Client: Which surface of the target, a transposase, does this minibinder cover?

The target sequence is: MIRIDEIWLSTQPMDMRAGTDTALAQVLKAFGCVKPHCAYLFCNKRGHRMKVLVHDGLGIWLCARRLEQGKFHWAKIHQGETMSISVEQLQALIQGLAWQRIGQSQVVNML

The starting binder is: HRRIAERFIRMFEGFLRAFRKRPGSPSDIKLAKKAITFAKNLRAQKSASPEDYIQLRLYVRALRALLKQ

A model of the two together, with the target as the first chain:
Amino acid sequence: MIRIDEIWLSTQPMDMRAGTDTALAQVLKAFGCVKPHCAYLFCNKRGHRMKVLVHDGLGIWLCARRLEQGKFHWAKIHQGETMSISVEQLQALIQGLAWQRIGQSQVVNML
Amino acid sequence: HRRIAERFIRMFEGFLRAFRKRPGSPSDIKLAKKAITFAKNLRAQKSASPEDYIQLRLYVRALRALLKQ
């Protein structure tokens, strides 16, 4: 379907009324570029709505997602203004699950 | 590609001037400055890729949308 090579998350809230070009502006403000095959993730202040902006090599997609119950476990500003996440982390994030420890190695004492 | 980059530099400088004339637009000013920097770096590059031209056009779309607000 859509090939995504990198997934980026911004800790800055987005107004969920943003249209595609307004969302594009916020991506450029946060990341400085919109790379082909990259997804860019934003959440509202309340934490129950998110948008994903995707460049698929030909155009821009803007996808909106709302949780009917619960909130997205969004990264906080003290973790950085932006961060890269894995597909596995994204899959947990969009379900409203804890995701930040996914794929991290445990500290191995004695080695 | 240098001539194309120079045309975009002038265009983005126009957006910067327009944003400076309106109150409450510091992030818009920063974006216009980022666009100018990108176009200047493109002018200095040995060659330009199709992705570079796509990026220039994305900056234009974003700056136009912000100016209309």
């Amino acid at each position: 379907m859509i090939r995504i090579d990198e997934i980026w998350l911004s800790t800055q809230p987005m107004d969920m009324r943003a249209g595609t070009d307004t969302a594009l502006a916020q991506v450029l403000k946060a990341f400085g570029c919109v790379k082909p095959h990259c997804a860019y993730l934003f959440c509202n202040k309340r934490g129950h709505r998110m948008k994903v902006l995707v460049h698929d090599g030909l155009g821009i997609w803007l996808c909106a997602r709302r949780l009917e119950q619960g909130k997205f476990h969004w990264a906080k500003i003290h973790q950085g203004e932006t961060m890269s996440i894995s597909v596995e982390q994204l899959q947990a994030l969009i379900q409203g699950l804890a995701w930040q420890r996914i794929g991290q190695s445990q500290v191995v004492n004695m080695l | 590609h240098r001539r194309i980059a120079e045309r975009f530099i002038r265009m983005f400088e126009g957006f910067l001037r327009a944003f400076r004339k309106r109150p409450g637009s510091p992030s818009d000013i920063k974006l216009a400055k980022k666009a100018i920097t990108f176009a200047k770096n493109l002018r200095a590059q040995k060659s330009a890729s199709p992705e570079d031209y796509i990026q220039l056009r994305l900056y234009v779309r974003a700056l136009r949308a912000l100016l209309k607000q």

Consultant: Its second and third helices cover a target helix running from Asp21 to Lys29, the following loop, and nearby His55. Target Leu24, Ala25, Leu28 and Val34 form a hydrophobic patch flanked by charges. All structures and binding effects here are computed predictions, not measurements. Each step is compared with the template, the best design so far.

Client: What do Leu42Val and Leu56Met do to the binder?

Consultant: Neither leucine touches the target consistently. The pair is predicted to be tolerated, without gain, so the template stays. The replacements also lack lasting contacts, which probably explains the indifference.

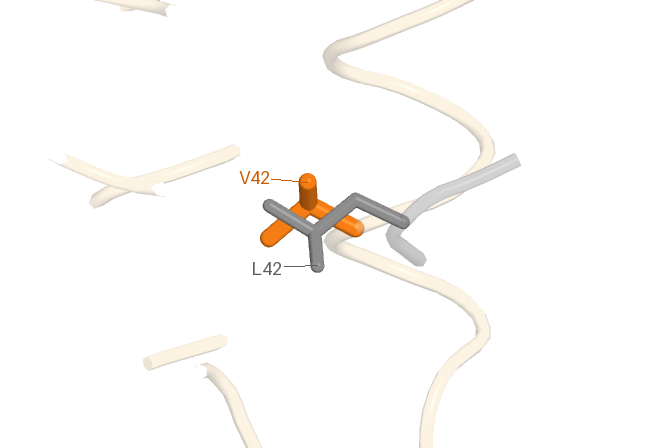
Binder Leu42Val, with no target residue near enough to draw; close-ups show old side chains in gray, new ones in orange and target residues in blue. Here and below, any dashes link polar atoms that lie close in one sampled model; some don't hold up in repeat predictions, and the text doesn't count them.

Client: And Ala65Ser?

Consultant: Ala65, in the binder's third helix, rests against target Asp21. The variant is expected to be a weaker binder and is dropped. Serine keeps that contact, but its hydroxyl may lose water without gaining a hydrogen bond.

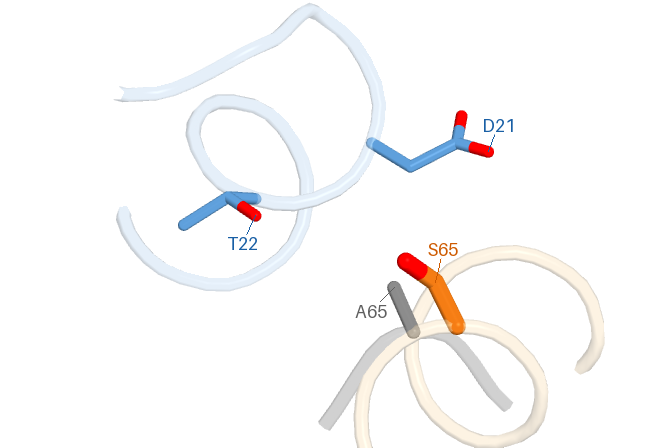
Ala65Ser beside target Asp21 and Thr22.

Client: What about Tyr59Phe with Ala62Lys?

Consultant: On the same helix, Tyr59 touches target Leu28 and hydrogen-bonds to the Gly32 backbone, while Ala62 meets target Leu24 and Ala25. This step is predicted to be severely damaging. The binder can no longer be placed reliably. A long, charged lysine may not fit alanine's hydrophobic spot, though neither substitution is isolated.

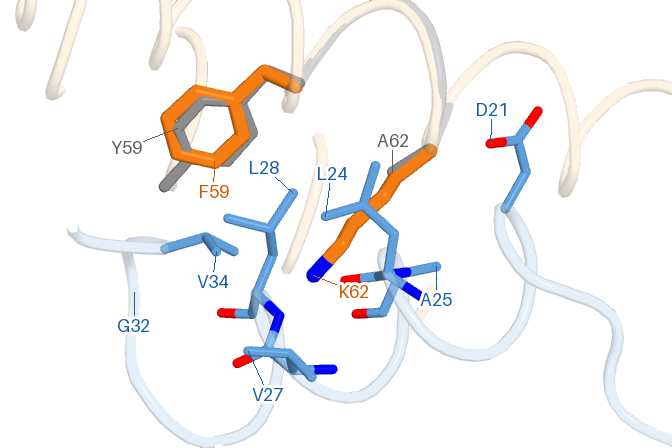
Tyr59Phe and Ala62Lys, overlaid on the template's pose, near target Leu24, Ala25, Leu28 and Gly32.

Client: How do Asp28Glu and Leu31Lys fare?

Consultant: In the binder's second helix, Asp28 forms a salt bridge with target Lys29, and Leu31 lies against target Leu28 and Lys29. A far weaker binder is expected. Its position becomes uncertain; plausibly, the new lysine removes hydrophobic packing and repels target Lys29, while glutamate's share is unknown.

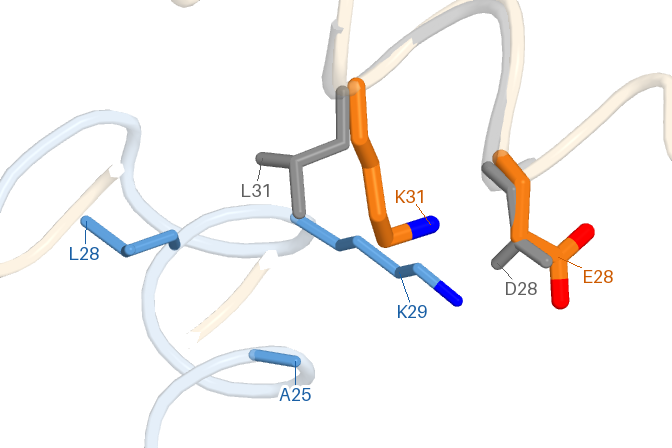
Asp28Glu and Leu31Lys, overlaid on the template's pose, near target Ala25, Leu28 and Lys29.

Client: What does Ala62Glu do alone?

Consultant: It replaces the methyl group facing target Leu24 and Ala25, and is predicted to be highly damaging. No dependable arrangement emerges. With both charges now faring badly here, the likely trouble is bulk or burial of charge, whatever its sign.

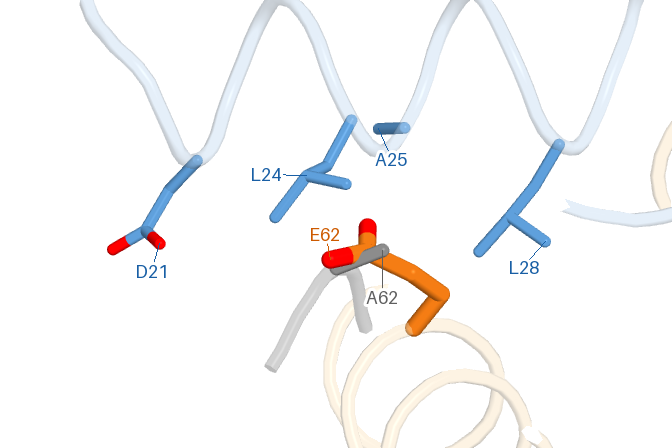
Ala62Glu among target Asp21, Leu24, Ala25 and Leu28.

Client: And Leu31Lys alone?

Consultant: This exchanges the leucine against target Leu28 and Lys29 while keeping binder Asp28. Again, a much weaker binder is expected, with no trustworthy placement. The lysine is therefore sufficient for the loss, which suggests this position needs a nonpolar side chain.

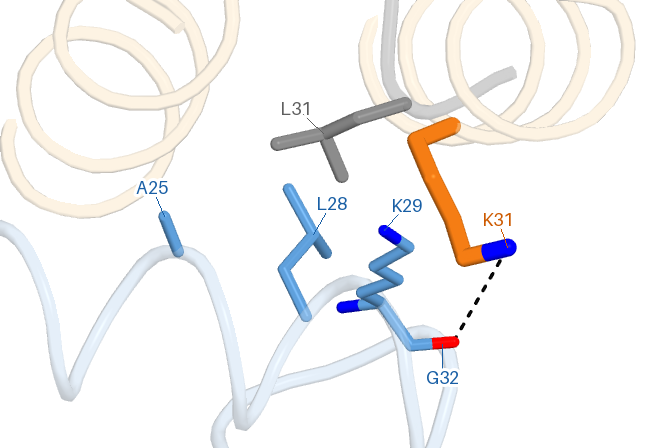
Leu31Lys near target Ala25, Leu28, Lys29 and Gly32.

Client: Suppose Tyr59Phe comes with Ala62Val?

Consultant: The tyrosine contacts target Leu28 and Gly32, the alanine target Leu24 and Ala25. The combination is predicted to be very damaging, leaving the starting design as the template. Phe59 still touches target Leu28 but lacks the hydrogen-bonding hydroxyl, and Val62 adds target Leu28 to alanine's contacts. Crowding by the branched valine, the lost bond, or both could be responsible.

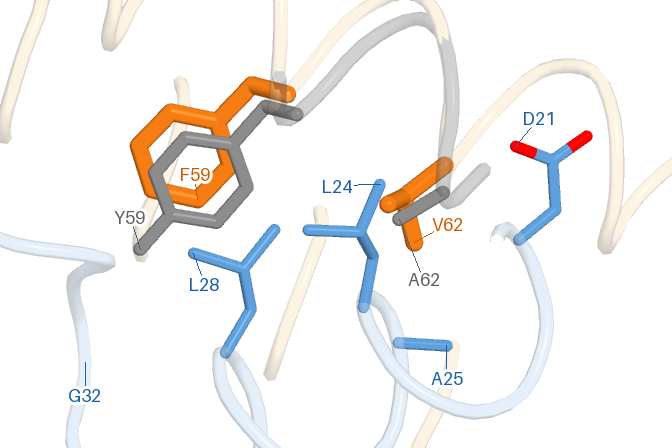
Tyr59Phe and Ala62Val with target Leu24, Ala25, Leu28 and Gly32.

Client: What happens with Glu51Tyr?

Consultant: Glu51, in the binder's third helix, only grazes target Pro36. The substitution is predicted to be advantageous and enters the template. Tyrosine settles against that proline, and since aromatic rings pair well with proline rings, it probably extends the interface usefully.

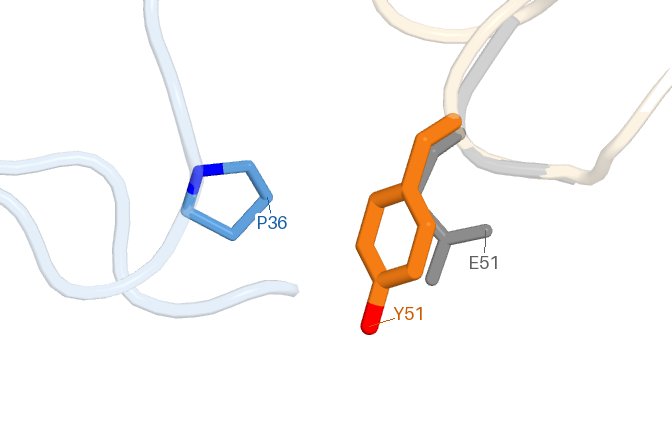
Glu51Tyr beside target Pro36.

Client: What about Glu13Gln with Leu58Phe?

Consultant: Glu13, in the binder's first helix, has no regular target partner; Leu58, in the third, touches target Leu24, Val34 and His55. Predicted binding is essentially unchanged, so neither is kept. Phe58 additionally reaches target Ile60, Tyr51 gains target Gly57, and Leu66 gains target Lys29. However, binder Lys34 and Gln69 lose hydrogen bonds to the target's Lys29 backbone and Thr22, and Ala62 loses target Leu24. Gains and losses may cancel.

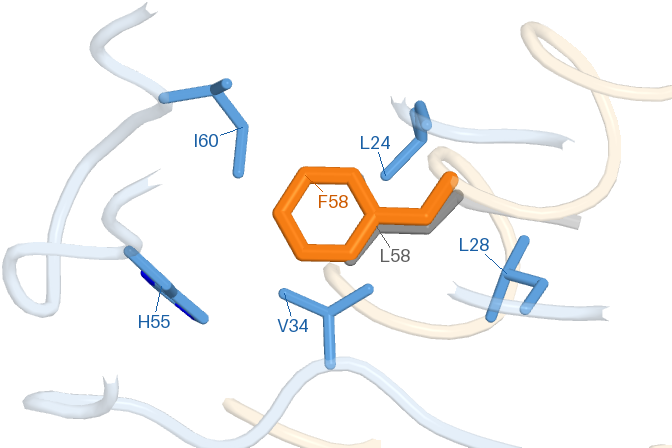
Leu58Phe among target Leu24, Val34, His55 and Ile60.

Client: And His1Gly with Leu58Phe?

Consultant: His1, at the binder's tip, makes no persistent contact, while Leu58 again meets target Leu24, Val34 and His55. This variant is expected to be a stronger binder and becomes the template. Phe58 reaches target Ile60, and the surrounding changes recur, except that Ala62 keeps target Leu24. Such similar contacts hardly explain the different outcome, and neither substitution can take sole credit.

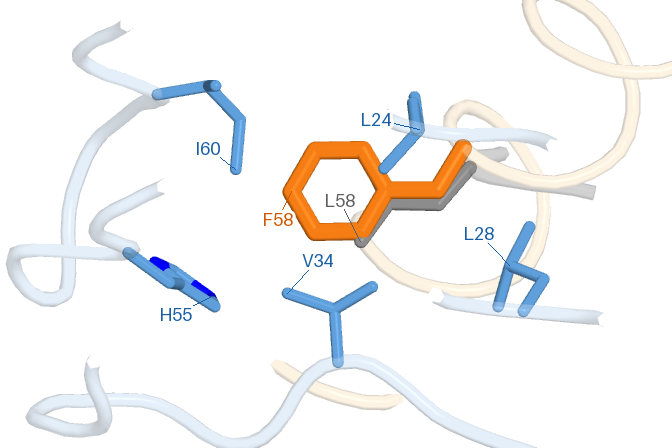
Leu58Phe with target Leu24, Leu28, Val34, His55 and Ile60.

Client: How does Ser27Tyr fare?

Consultant: Ser27, in the binder's second helix, touches target Lys29 and hydrogen-bonds to it. Tyrosine here is predicted to be strongly damaging. It stays against the lysine but loses the bond, perhaps because its hydroxyl sits much farther from the backbone.

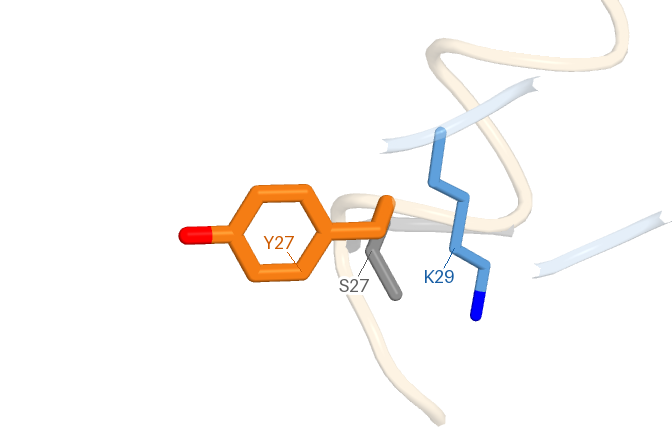
Ser27Tyr beside target Lys29.

Client: What do Phe58Ile and Leu66Gln do?

Consultant: Phe58 contacts target Leu24, Val34, His55 and Ile60; Leu66, farther along the helix, covers target Ala25 and Lys29. The pair is predicted to be tolerated but is not carried forward. Ile58 trades target His55 and Ile60 for Leu28, while Gln66 keeps target Ala25 and hydrogen-bonds to Lys29. The new interactions may roughly replace the old.

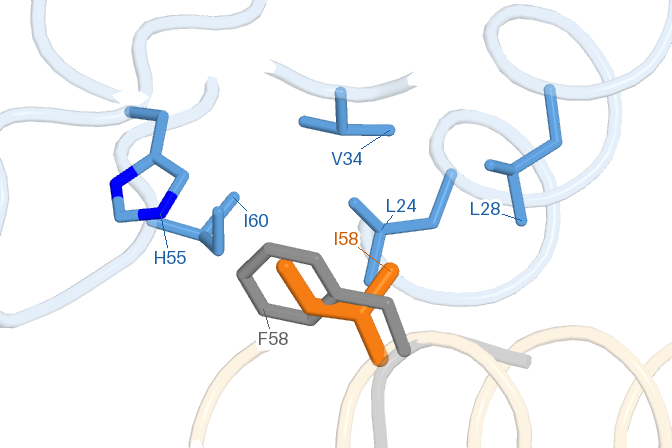
Phe58Ile among target Leu24, Leu28, Val34, His55 and Ile60.

Client: And Leu31Ser?

Consultant: This returns to the binder leucine lying against target Leu28 and Lys29. The expected result is a far weaker binder, whose docking is uncertain. Serine is uncharged, so repulsion cannot explain every loss here; missing hydrophobic packing fits both serine and lysine.

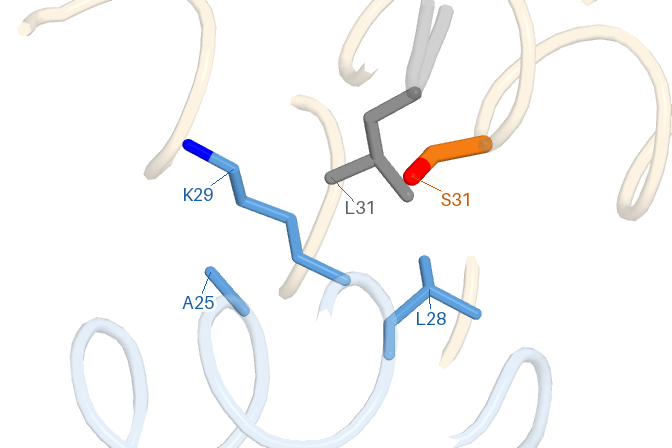
Leu31Ser near target Ala25, Leu28 and Lys29.

Client: What about Arg61Ala?

Consultant: Arg61, in the binder's third helix, leans on target Asp21 and forms a salt bridge with it. Alanine is predicted to be tolerated, without gain, so the template keeps arginine. Ala61 merely brushes target Asp21 and Leu24. The bridge may be worth little because water competes for both charges.

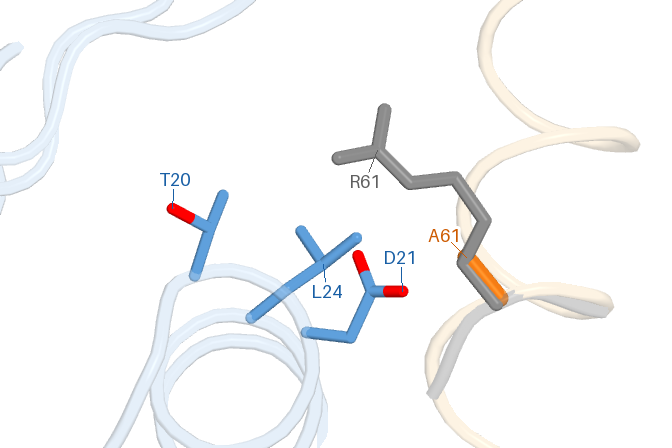
Arg61Ala near target Thr20, Asp21 and Leu24.

Client: How do Gln55Arg and Phe58Trp turn out?

Consultant: Binder Gln55, also in the third helix, touches target Cys33 and hydrogen-bonds to the Val34 backbone; Phe58 meets target Leu24, Val34, His55 and Ile60. Together the substitutions are predicted to be severely damaging and are discarded. Trp58 keeps phenylalanine's partners, but Arg55 holds none. Binder Tyr51 also loses target Gly57, and Tyr59 its bond to target Gly32. Either larger side chain might push the helix away from the target's loops.

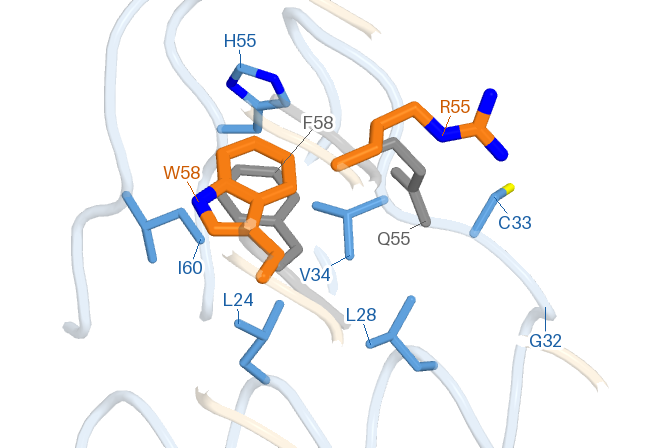
Gln55Arg and Phe58Trp with target Leu24, Cys33, Val34, His55 and Ile60.

Client: And Lys30Arg with Gln55Leu?

Consultant: Lys30, in the binder's second helix, has no stable target contact, while Gln55 engages target Cys33 and Val34. This step is predicted to be advantageous, and both substitutions join the template. Arg30 remains unengaged, and Leu55 gives up the hydrogen bond and only skims target Leu28 and Val34. The contacts do not explain the gain, though leucine might favor the helix or suit its nonpolar surroundings.

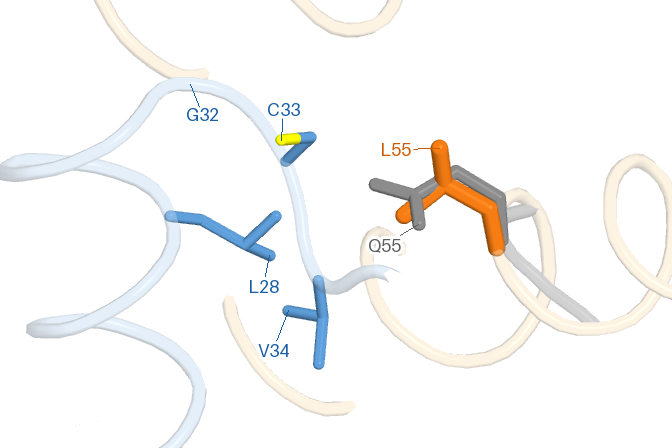
Gln55Leu near target Leu28, Gly32, Cys33 and Val34.

Client: Which design is best overall?

Consultant: The one carrying His1Gly, Lys30Arg, Glu51Tyr, Gln55Leu and Leu58Phe. It is expected to be a far stronger binder than the start, and its interface is confidently predicted.

Its sequence is: GRRIAERFIRMFEGFLRAFRKRPGSPSDIRLAKKAITFAKNLRAQKSASPYDYILLRFYVRALRALLKQ

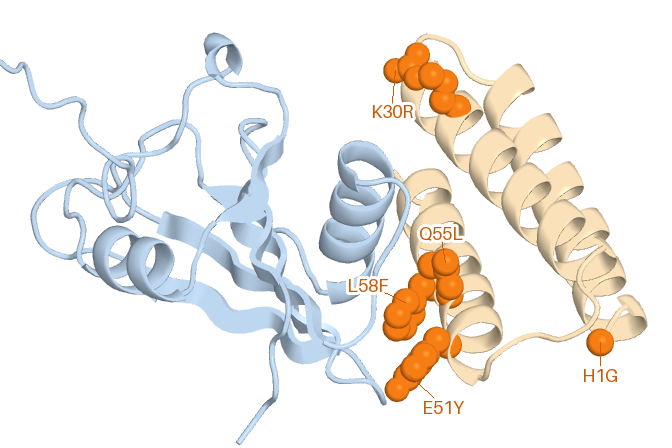
The whole final complex, with the target pale blue, the binder pale orange and side chains that differ from the start as orange spheres.

Client: So what does this target want from a binder?

Consultant: The predictions favor a closely fitted hydrophobic center, with binder Leu31 against target Leu28 and Lys29, and small alanines at 62 and 65 against the target helix. They favor tyrosine at 51 against target Pro36, and a hydrophobic residue at 58, where phenylalanine is retained but leucine and isoleucine appear workable. Around target Lys29, they support keeping the short, hydrogen-bonding Ser27. Binder Asp28 and Tyr59 are sensible to keep, as is Leu55, though none is changed in isolation. Positions 61 and 66 look more permissive.

The predictions argue against polar or charged residues at 31, charge and probably bulk at 62, serine at 65, tyrosine at 27, and arginine at 55 combined with tryptophan at 58.